The starting design is a 75-residue minibinder that rests its second and third helices, and the loop between them, against a DNA-directed DNA polymerase from Pseudomonadota. All structures and binding effects described here come from computation, not experiment.

Target, possibly a single domain of the enzyme: METVAVIDFETTGLSPAMGDRATEVAVVIVADGKIVDRYQSLMNTGTRIPAFIEALTGISNTMISKAPPASEVMRALAEFVRDIPLVAHNASFDSKFLDAEWLRINQRRRQEFACSMLLARRIYPSAPNHKLGTLVRHLGLPSAARHHRALADAEMTAHLWVQMVSDIQQQYGLNTVPHEFLLALQKAPKTQMTSCVERAKCRLGL

Starting binder: MDEEIREKVKKIIEELYKSGQLEEFLEELKEYSFMFVDSLWENGEFDDDEGYEAIQDLIKFIEDVYILGMERLNQ

Co-folded model of the target and the binder:
Amino acid sequence: METVAVIDFETTGLSPAMGDRATEVAVVIVADGKIVDRYQSLMNTGTRIPAFIEALTGISNTMISKAPPASEVMRALAEFVRDIPLVAHNASFDSKFLDAEWLRINQRRRQEFACSMLLARRIYPSAPNHKLGTLVRHLGLPSAARHHRALADAEMTAHLWVQMVSDIQQQYGLNTVPHEFLLALQKAPKTQMTSCVERAKCRLGL
Amino acid sequence: MDEEIREKVKKIIEELYKSGQLEEFLEELKEYSFMFVDSLWENGEFDDDEGYEAIQDLIKFIEDVYILGMERLNQ
Repeated sequence: METVAVIDFETTGLSPAMGDRATEVAVVIVADGKIVDRYQSLMNTGTRIPAFIEALTGISNTMISKAPPASEVMRALAEFVRDIPLVAHNASFDSKFLDAEWLRINQRRRQEFACSMLLARRIYPSAPNHKLGTLVRHLGLPSAARHHRALADAEMTAHLWVQMVSDIQQQYGLNTVPHEFLLALQKAPKTQMTSCVERAKCRLGL
Repeated sequence: MDEEIREKVKKIIEELYKSGQLEEFLEELKEYSFMFVDSLWENGEFDDDEGYEAIQDLIKFIEDVYILGMERLNQ
């Protein structure tokens, strides 16, 4: 199993393009099917957290005022993840915030970002839905209380990822499961999974 | 965003600006769009590929409207 960095952000809203900022980041390093390292921090952007976001996440403006500056946190994050391939549950959300926050410190993301949600839609079609909590319950994986807190969500995503990569490897008879294969798989039309998988296996020599 | 729709949105933004309502509109746009998307997530709705793409398209449309509004405010 390839080493990956599982990332989760808590934010002030949906989109950096709308002026939203990250308030918490967590990263979990998964190597050889195990969590081997963790990083978590609140981050102070100088931006006020709306009251409904405080209620949802439990991250208050008071907590943020005491947190390290966002620039310091994002530099530490860059050093922590280095060039390790990235994973998030709903990666389109987290990649936008990662890219926006790193751009503020003149860092550029070089890693590919896989989406555990999109993969799960293909691999677990019988799940009631593909929200992180639903998948964790559906698969009997370790879960945290229902918190919108980054480390708990990153750890649940890491457990989901380990299980899902194992199931993919078994289902398609793979000796290795490179990140590039998973990126191709998450984009495959659900009705064409077999043909898309065979093309990706051939292209990548798997 | 379609160019014809974009021009119509600009007209609405201009009207909101002239009436002093543009800042409030943009703040409400951010809040309501978050609450709506979060509600879809919590209910597990639009959980297929077409639904996923529709949610992304909706977010992109909202972003475009927000950007146009901020451009007017900063003129």

On binder helix 2, Phe34 sits in a hydrophobic patch of the target, and Lys30 pairs with target Asp20. Asp47 in the binder's loop and Asp49 on helix 3 face target Arg121 and Arg122, while the far end of helix 3 covers target Met18. Each mutant is compared with the reference, the best design so far, initially this one.

## Y52R

Binder Tyr52, on helix 3, hydrogen-bonds to target Ser92 and lies against Met117, Leu118 and Arg121. Following Y52R, predicted affinity falls far below that of the reference. The mutant cannot be placed reliably on the target, plausibly because its new positive charge repels Arg121.

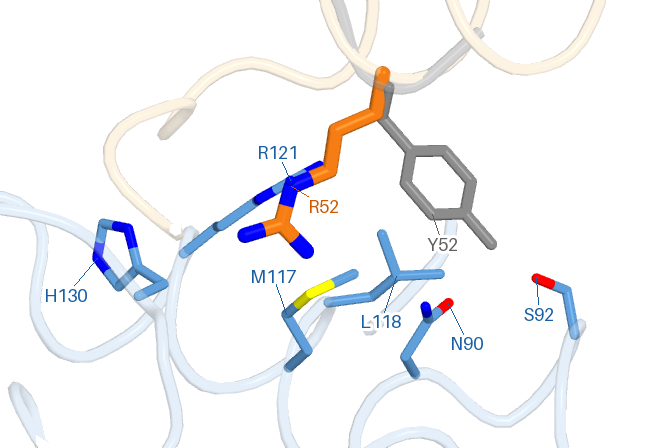
Y52R overlaid on the reference pose near target Ser92, Met117, Leu118 and Arg121, with the old side chain gray, the new one orange and target residues blue. The close-ups each come from a single predicted structure, whose polar contacts are dashed; the discussion ignores those that don't recur across predictions.

## E53Q

Binder Glu53, on helix 3, makes no lasting contact with the target. With E53Q, computed affinity is essentially unaltered. Gln53 is similarly unengaged, so its lack of charge probably matters little. Binder Ile59 gains contact with target Leu14, but the substitution is not kept.

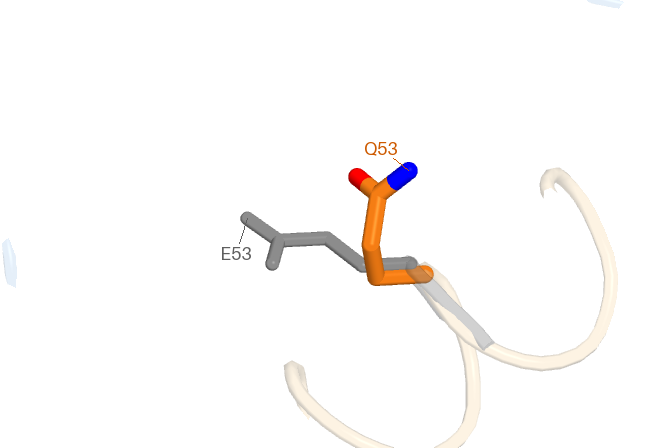
E53Q, with no target residue near enough to draw.

## D47P

Binder Asp47 forms a salt bridge with target Arg121, rests against Asn129 and His130, and hydrogen-bonds to the backbone and side chain of His130. D47P yields a looser predicted binder than the reference. Proline only grazes Arg121. The backbones of binder Phe46 and Asp48 now hydrogen-bond to that arginine, apparently without making up for the lost carboxylate.

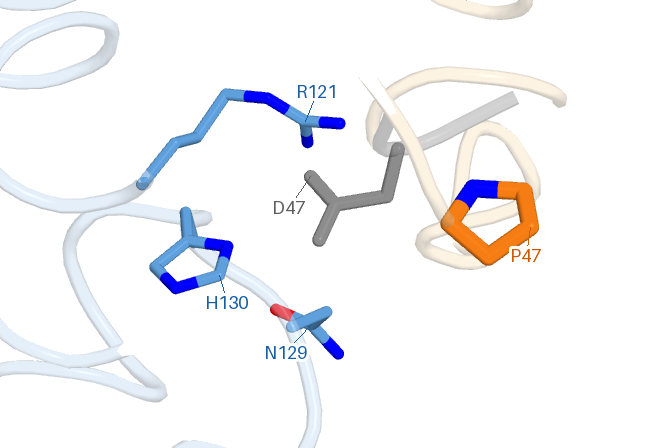
D47P beside target Arg121, Asn129 and His130.

## I59R

Binder Ile59, on helix 3, just brushes target Lys96. If the binder undergoes I59R, the complex is expected to form far less readily. No dependable bound arrangement emerges. A long, positive side chain may crowd the interface and repel Lys96, so a position with little contact is not necessarily free to vary.

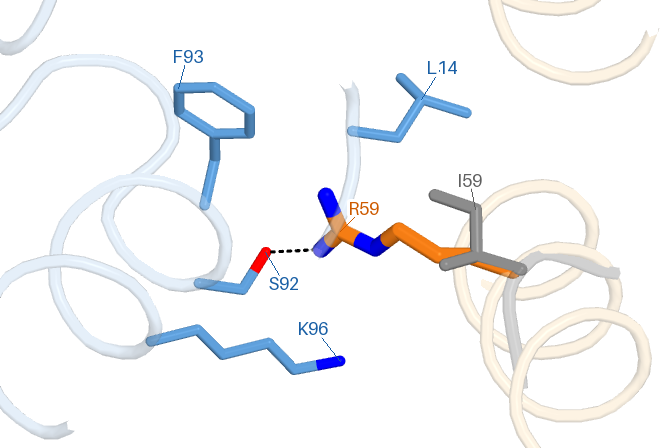
I59R with target Leu14, Ser92, Phe93 and Lys96.

## D49L

Binder Asp49 forms a salt bridge with target Arg122. Next to the reference, the D49L mutant is predicted to bind much worse. Its position on the target is uncertain, but leucine cannot pair with arginine, and losing an acid beside this basic patch is the likely cost.

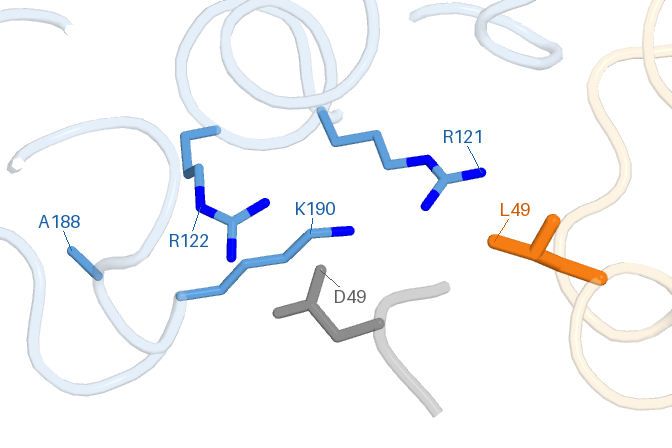
D49L overlaid on the reference pose near target Arg121, Arg122 and Lys190.

## D38H

Binder Asp38, on helix 2, scarcely reaches target Leu56. For predicted binding, D38H is beneficial. His38 settles against Leu56, while binder Trp41 gains contact with target Phe93 and binder Ile59 with target Leu14. A largely neutral ring probably suits this nonpolar surface better than a carboxylate does. The mutant becomes the reference.

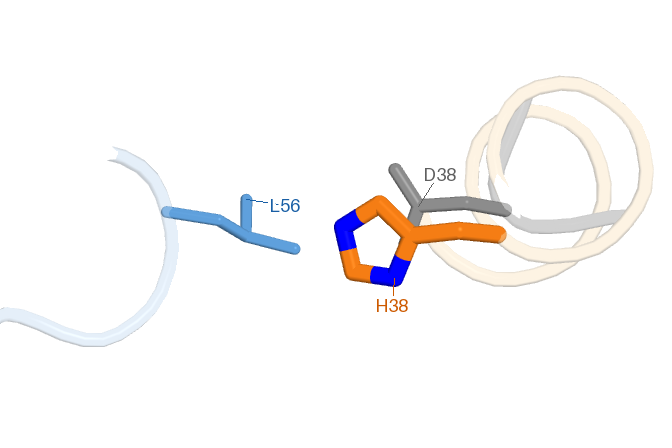
D38H beside target Leu56.

## D49E

D49E lengthens the binder acid that pairs with target Arg122 by a methylene group. Modelled affinity decreases relative to the new reference. Glu49 keeps the salt bridge, and the backbone of binder Asp48 gains a hydrogen bond to target Arg121, so the contacts do not explain the decline.

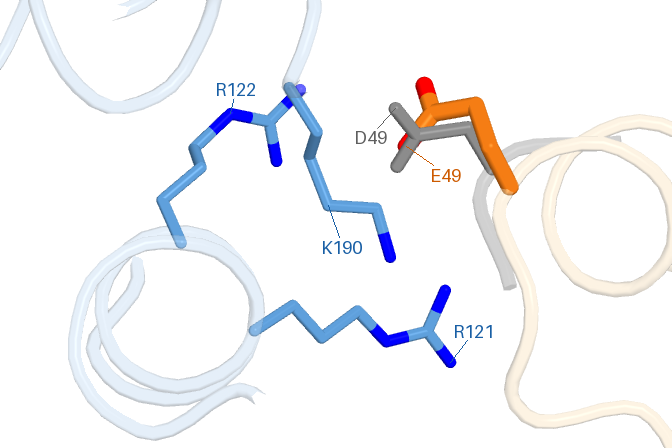
D49E with target Arg121, Arg122 and Lys190.

## F34N

Binder Phe34 nestles among target Gly13, Leu14, Phe52, Ile53 and Leu56. With F34N, predicted affinity is compromised. Asn34 touches Leu14 and hydrogen-bonds to its backbone but lets go of the remaining patch, and binder Ile59 loses Leu14. A small amide seems a poor replacement for a broad hydrophobic ring.

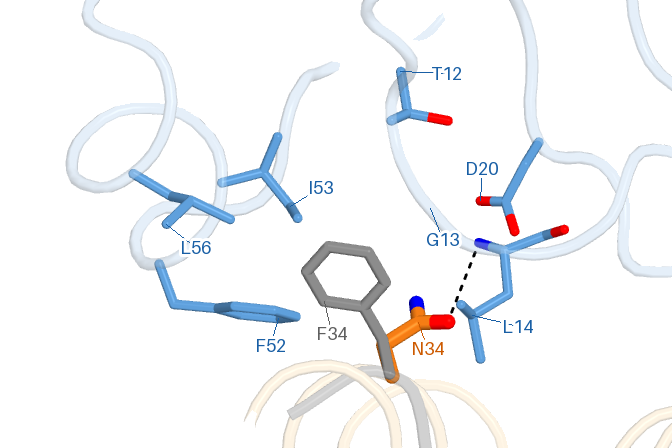
F34N among target Gly13, Leu14, Phe52, Ile53 and Leu56.

## E63H

Binder Glu63, on helix 3, hydrogen-bonds to target Ser15, lies along Ser15, Ala17 and Met18, and forms a salt bridge with Lys96. E63H gives a far looser computed binder than the reference. No trustworthy placement is found. Histidine presumably matches neither the reach nor the hydrogen bonding of glutamate, and it lacks the negative charge.

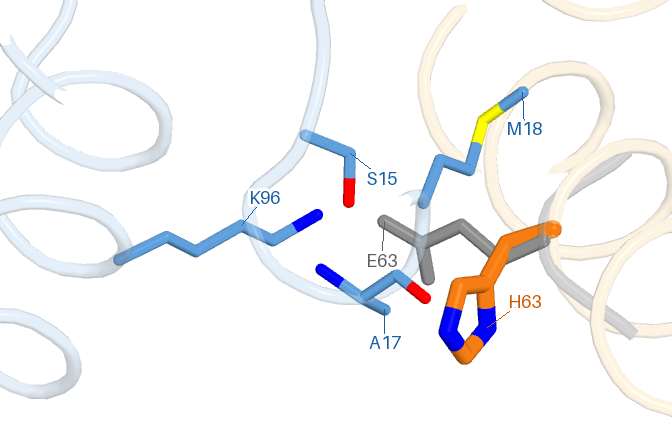
E63H overlaid on the reference pose near target Ser15, Ala17, Met18 and Lys96.

## W41R

Binder Trp41, on helix 2, leans on target Leu14 and Phe93. After W41R, the complex is expected to form about as readily as before. Arg41 only skims target Leu14, Asn90 and Lys131, and binder Ile59 loses Leu14. Target Arg121 shifts its salt bridge from binder Asp47 to Asp49 and gains hydrogen bonds to the backbones of Asp47 and Asp48, which may offset the lost packing. The reference keeps Trp41.

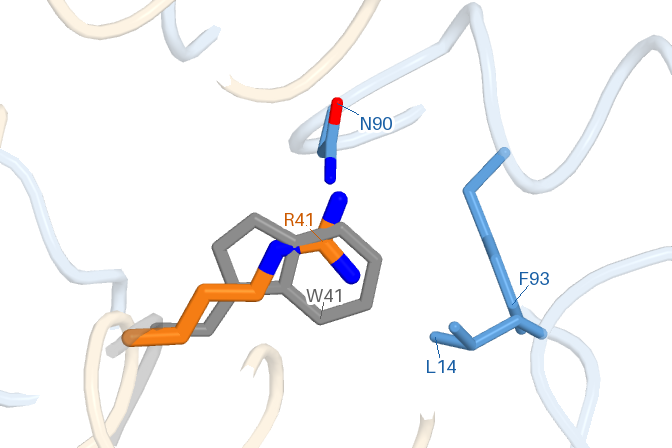
W41R with target Leu14, Asn90 and Phe93.

## F34I

F34I puts a branched aliphatic side chain in place of the binder ring that spans target Gly13, Leu14, Phe52, Ile53 and Leu56. The mutant is predicted to bind worse than the reference. Ile34 retains these partners except Leu56, while binder Trp41 and Ile59 lose their packing against the target. Hydrophobicity alone appears insufficient without the size and shape of the ring.

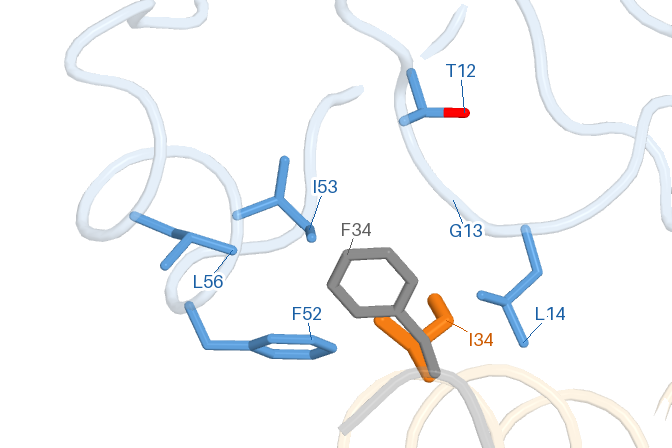
F34I among target Gly13, Leu14, Phe52, Ile53 and Leu56.

## Y52D

Binder Tyr52 offers a hydrogen bond to target Ser92 and packing against Met117, Leu118 and Arg121. For modelled binding, Y52D is beneficial. Asp52 forms a salt bridge with Arg121, as binder Asp49 now does too. Binder Gln56 moves its hydrogen bond from target Ser92 to Lys96, binder Glu63 loses its salt bridge to Lys96, and binder Ile59 leaves target Leu14.

Together with Y52R, this suggests that complementing the charge of Arg121 matters more here than aromatic packing. The mutant, carrying D38H/Y52D, becomes the reference.

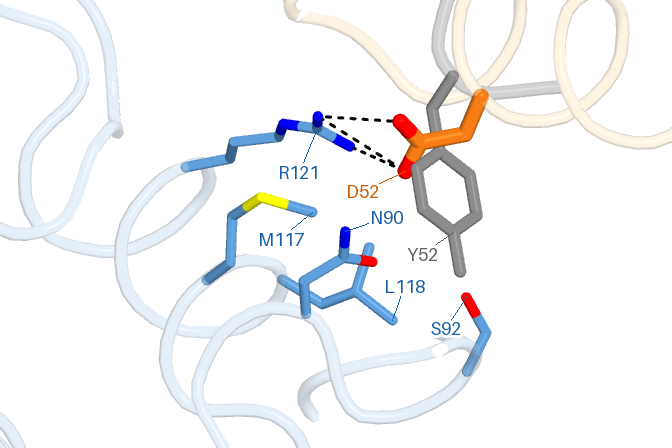
Y52D with target Ser92, Met117, Leu118 and Arg121.

## D47K

D47K reverses the charge of the binder loop residue that engages target Arg121, Asn129 and His130. Predicted affinity decreases relative to the reference. Lys47 touches Asn129 and hydrogen-bonds to the backbone of target Pro128, and binder Gln56 regains target Ser92. As with proline, losing the Arg121 salt bridge and the His130 hydrogen bonds probably outweighs the gains.

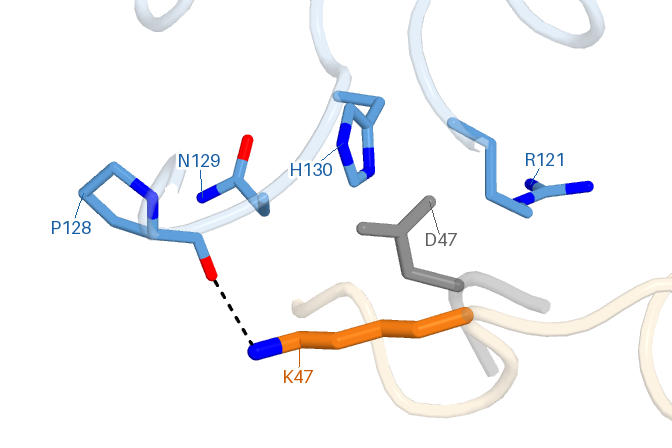
D47K with target Arg121, Pro128, Asn129 and His130.

## D49E alongside Asp52

Binder Asp49 now pairs with target Arg121 as well as Arg122. With D49E in this background, computed affinity is about unaltered. Glu49 pairs only with Arg122, and the reference keeps aspartate. The same substitution was unfavorable before Y52D, so the hold of binder Asp52 on Arg121 may make side-chain length at position 49 less critical.

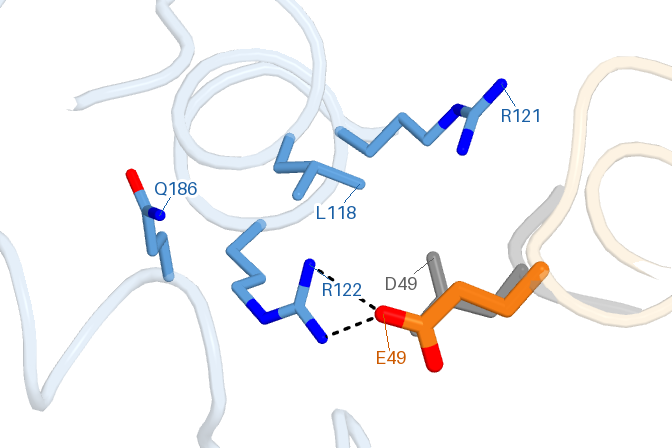
D49E with target Leu118, Arg121, Arg122 and Gln186.

## Q56Y

Binder Gln56, on helix 3, hydrogen-bonds to target Lys96. The Q56Y mutant is predicted to be about as tight a binder as the reference. Tyr56 hydrogen-bonds to target Asn90 and the backbone of Phe93 and rests on Ser92, while binder Ile59 regains target Leu14. The new contacts seem roughly to balance the lost bond, and the substitution is not kept.

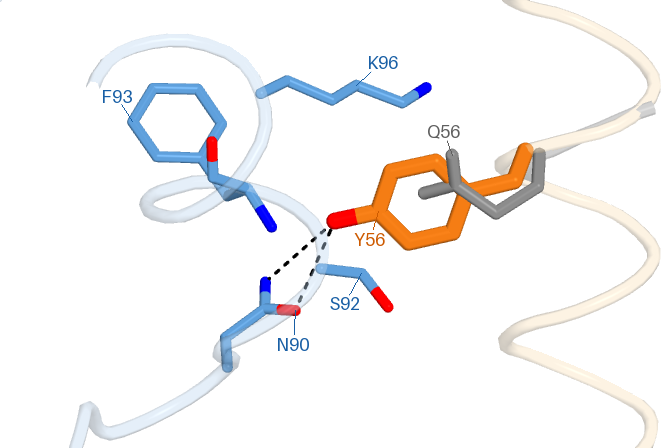
Q56Y with target Asn90, Ser92, Phe93 and Lys96.

## F34Y

F34Y adds a hydroxyl to the binder ring seated among target Gly13, Leu14, Phe52, Ile53 and Leu56. For predicted binding, the substitution is detrimental. Tyr34 keeps most of the patch but, like asparagine and isoleucine, loses Leu56. The hydroxyl may fit poorly in these nonpolar surroundings and displace the ring.

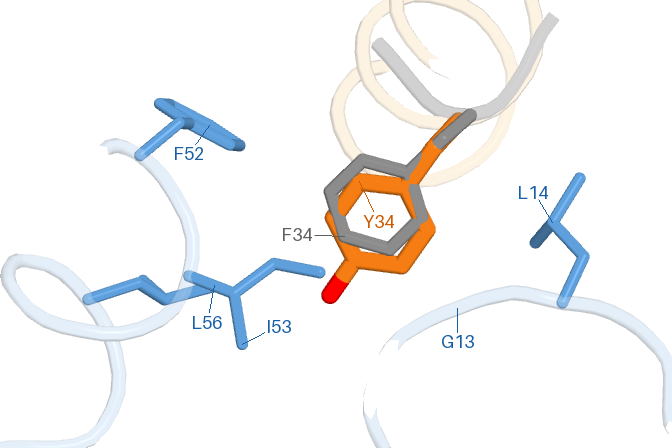
F34Y among target Gly13, Leu14, Phe52, Ile53 and Leu56.

## The resulting design

The best design carries D38H/Y52D. It is predicted to bind far better than the starting design, and its interface is modelled with confidence.

Final binder: MDEEIREKVKKIIEELYKSGQLEEFLEELKEYSFMFVHSLWENGEFDDDEGDEAIQDLIKFIEDVYILGMERLNQ

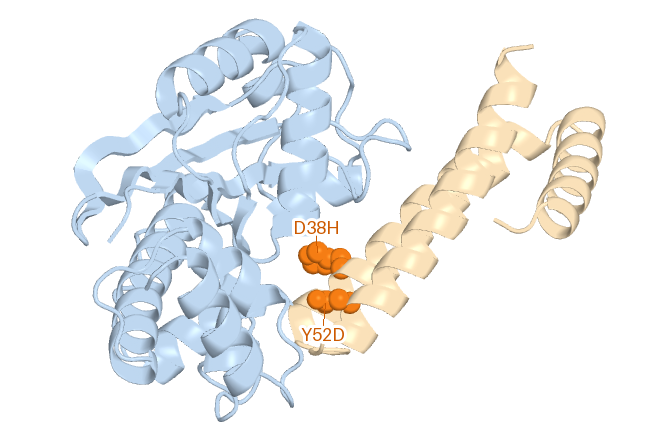
The whole final complex, with the target pale blue, the binder pale orange, and the substituted side chains His38 and Asp52 as orange spheres.

Against this target, the predictions favor a hydrophobic anchor combined with an acidic cluster. On binder helix 2, phenylalanine at position 34 suits the patch around target Leu14, Phe52 and Leu56 better than any replacement tried, and histidine is preferred to aspartate at position 38. Aspartates at binder positions 47, 49 and 52 complement target Arg121 and Arg122, with glutamate tolerated at 49 once Asp52 is present. Farther along helix 3, the predictions favor keeping Ile59 and Glu63, although each was tested against only one alternative.

Binder positions 41, 53 and 56 accept the substitutions tried without clear gain. The changes to avoid, by these predictions, are positive charge at 47, 52 or 59, loss of the acid at 47, 49 or 63, and a smaller or more polar side chain at 34.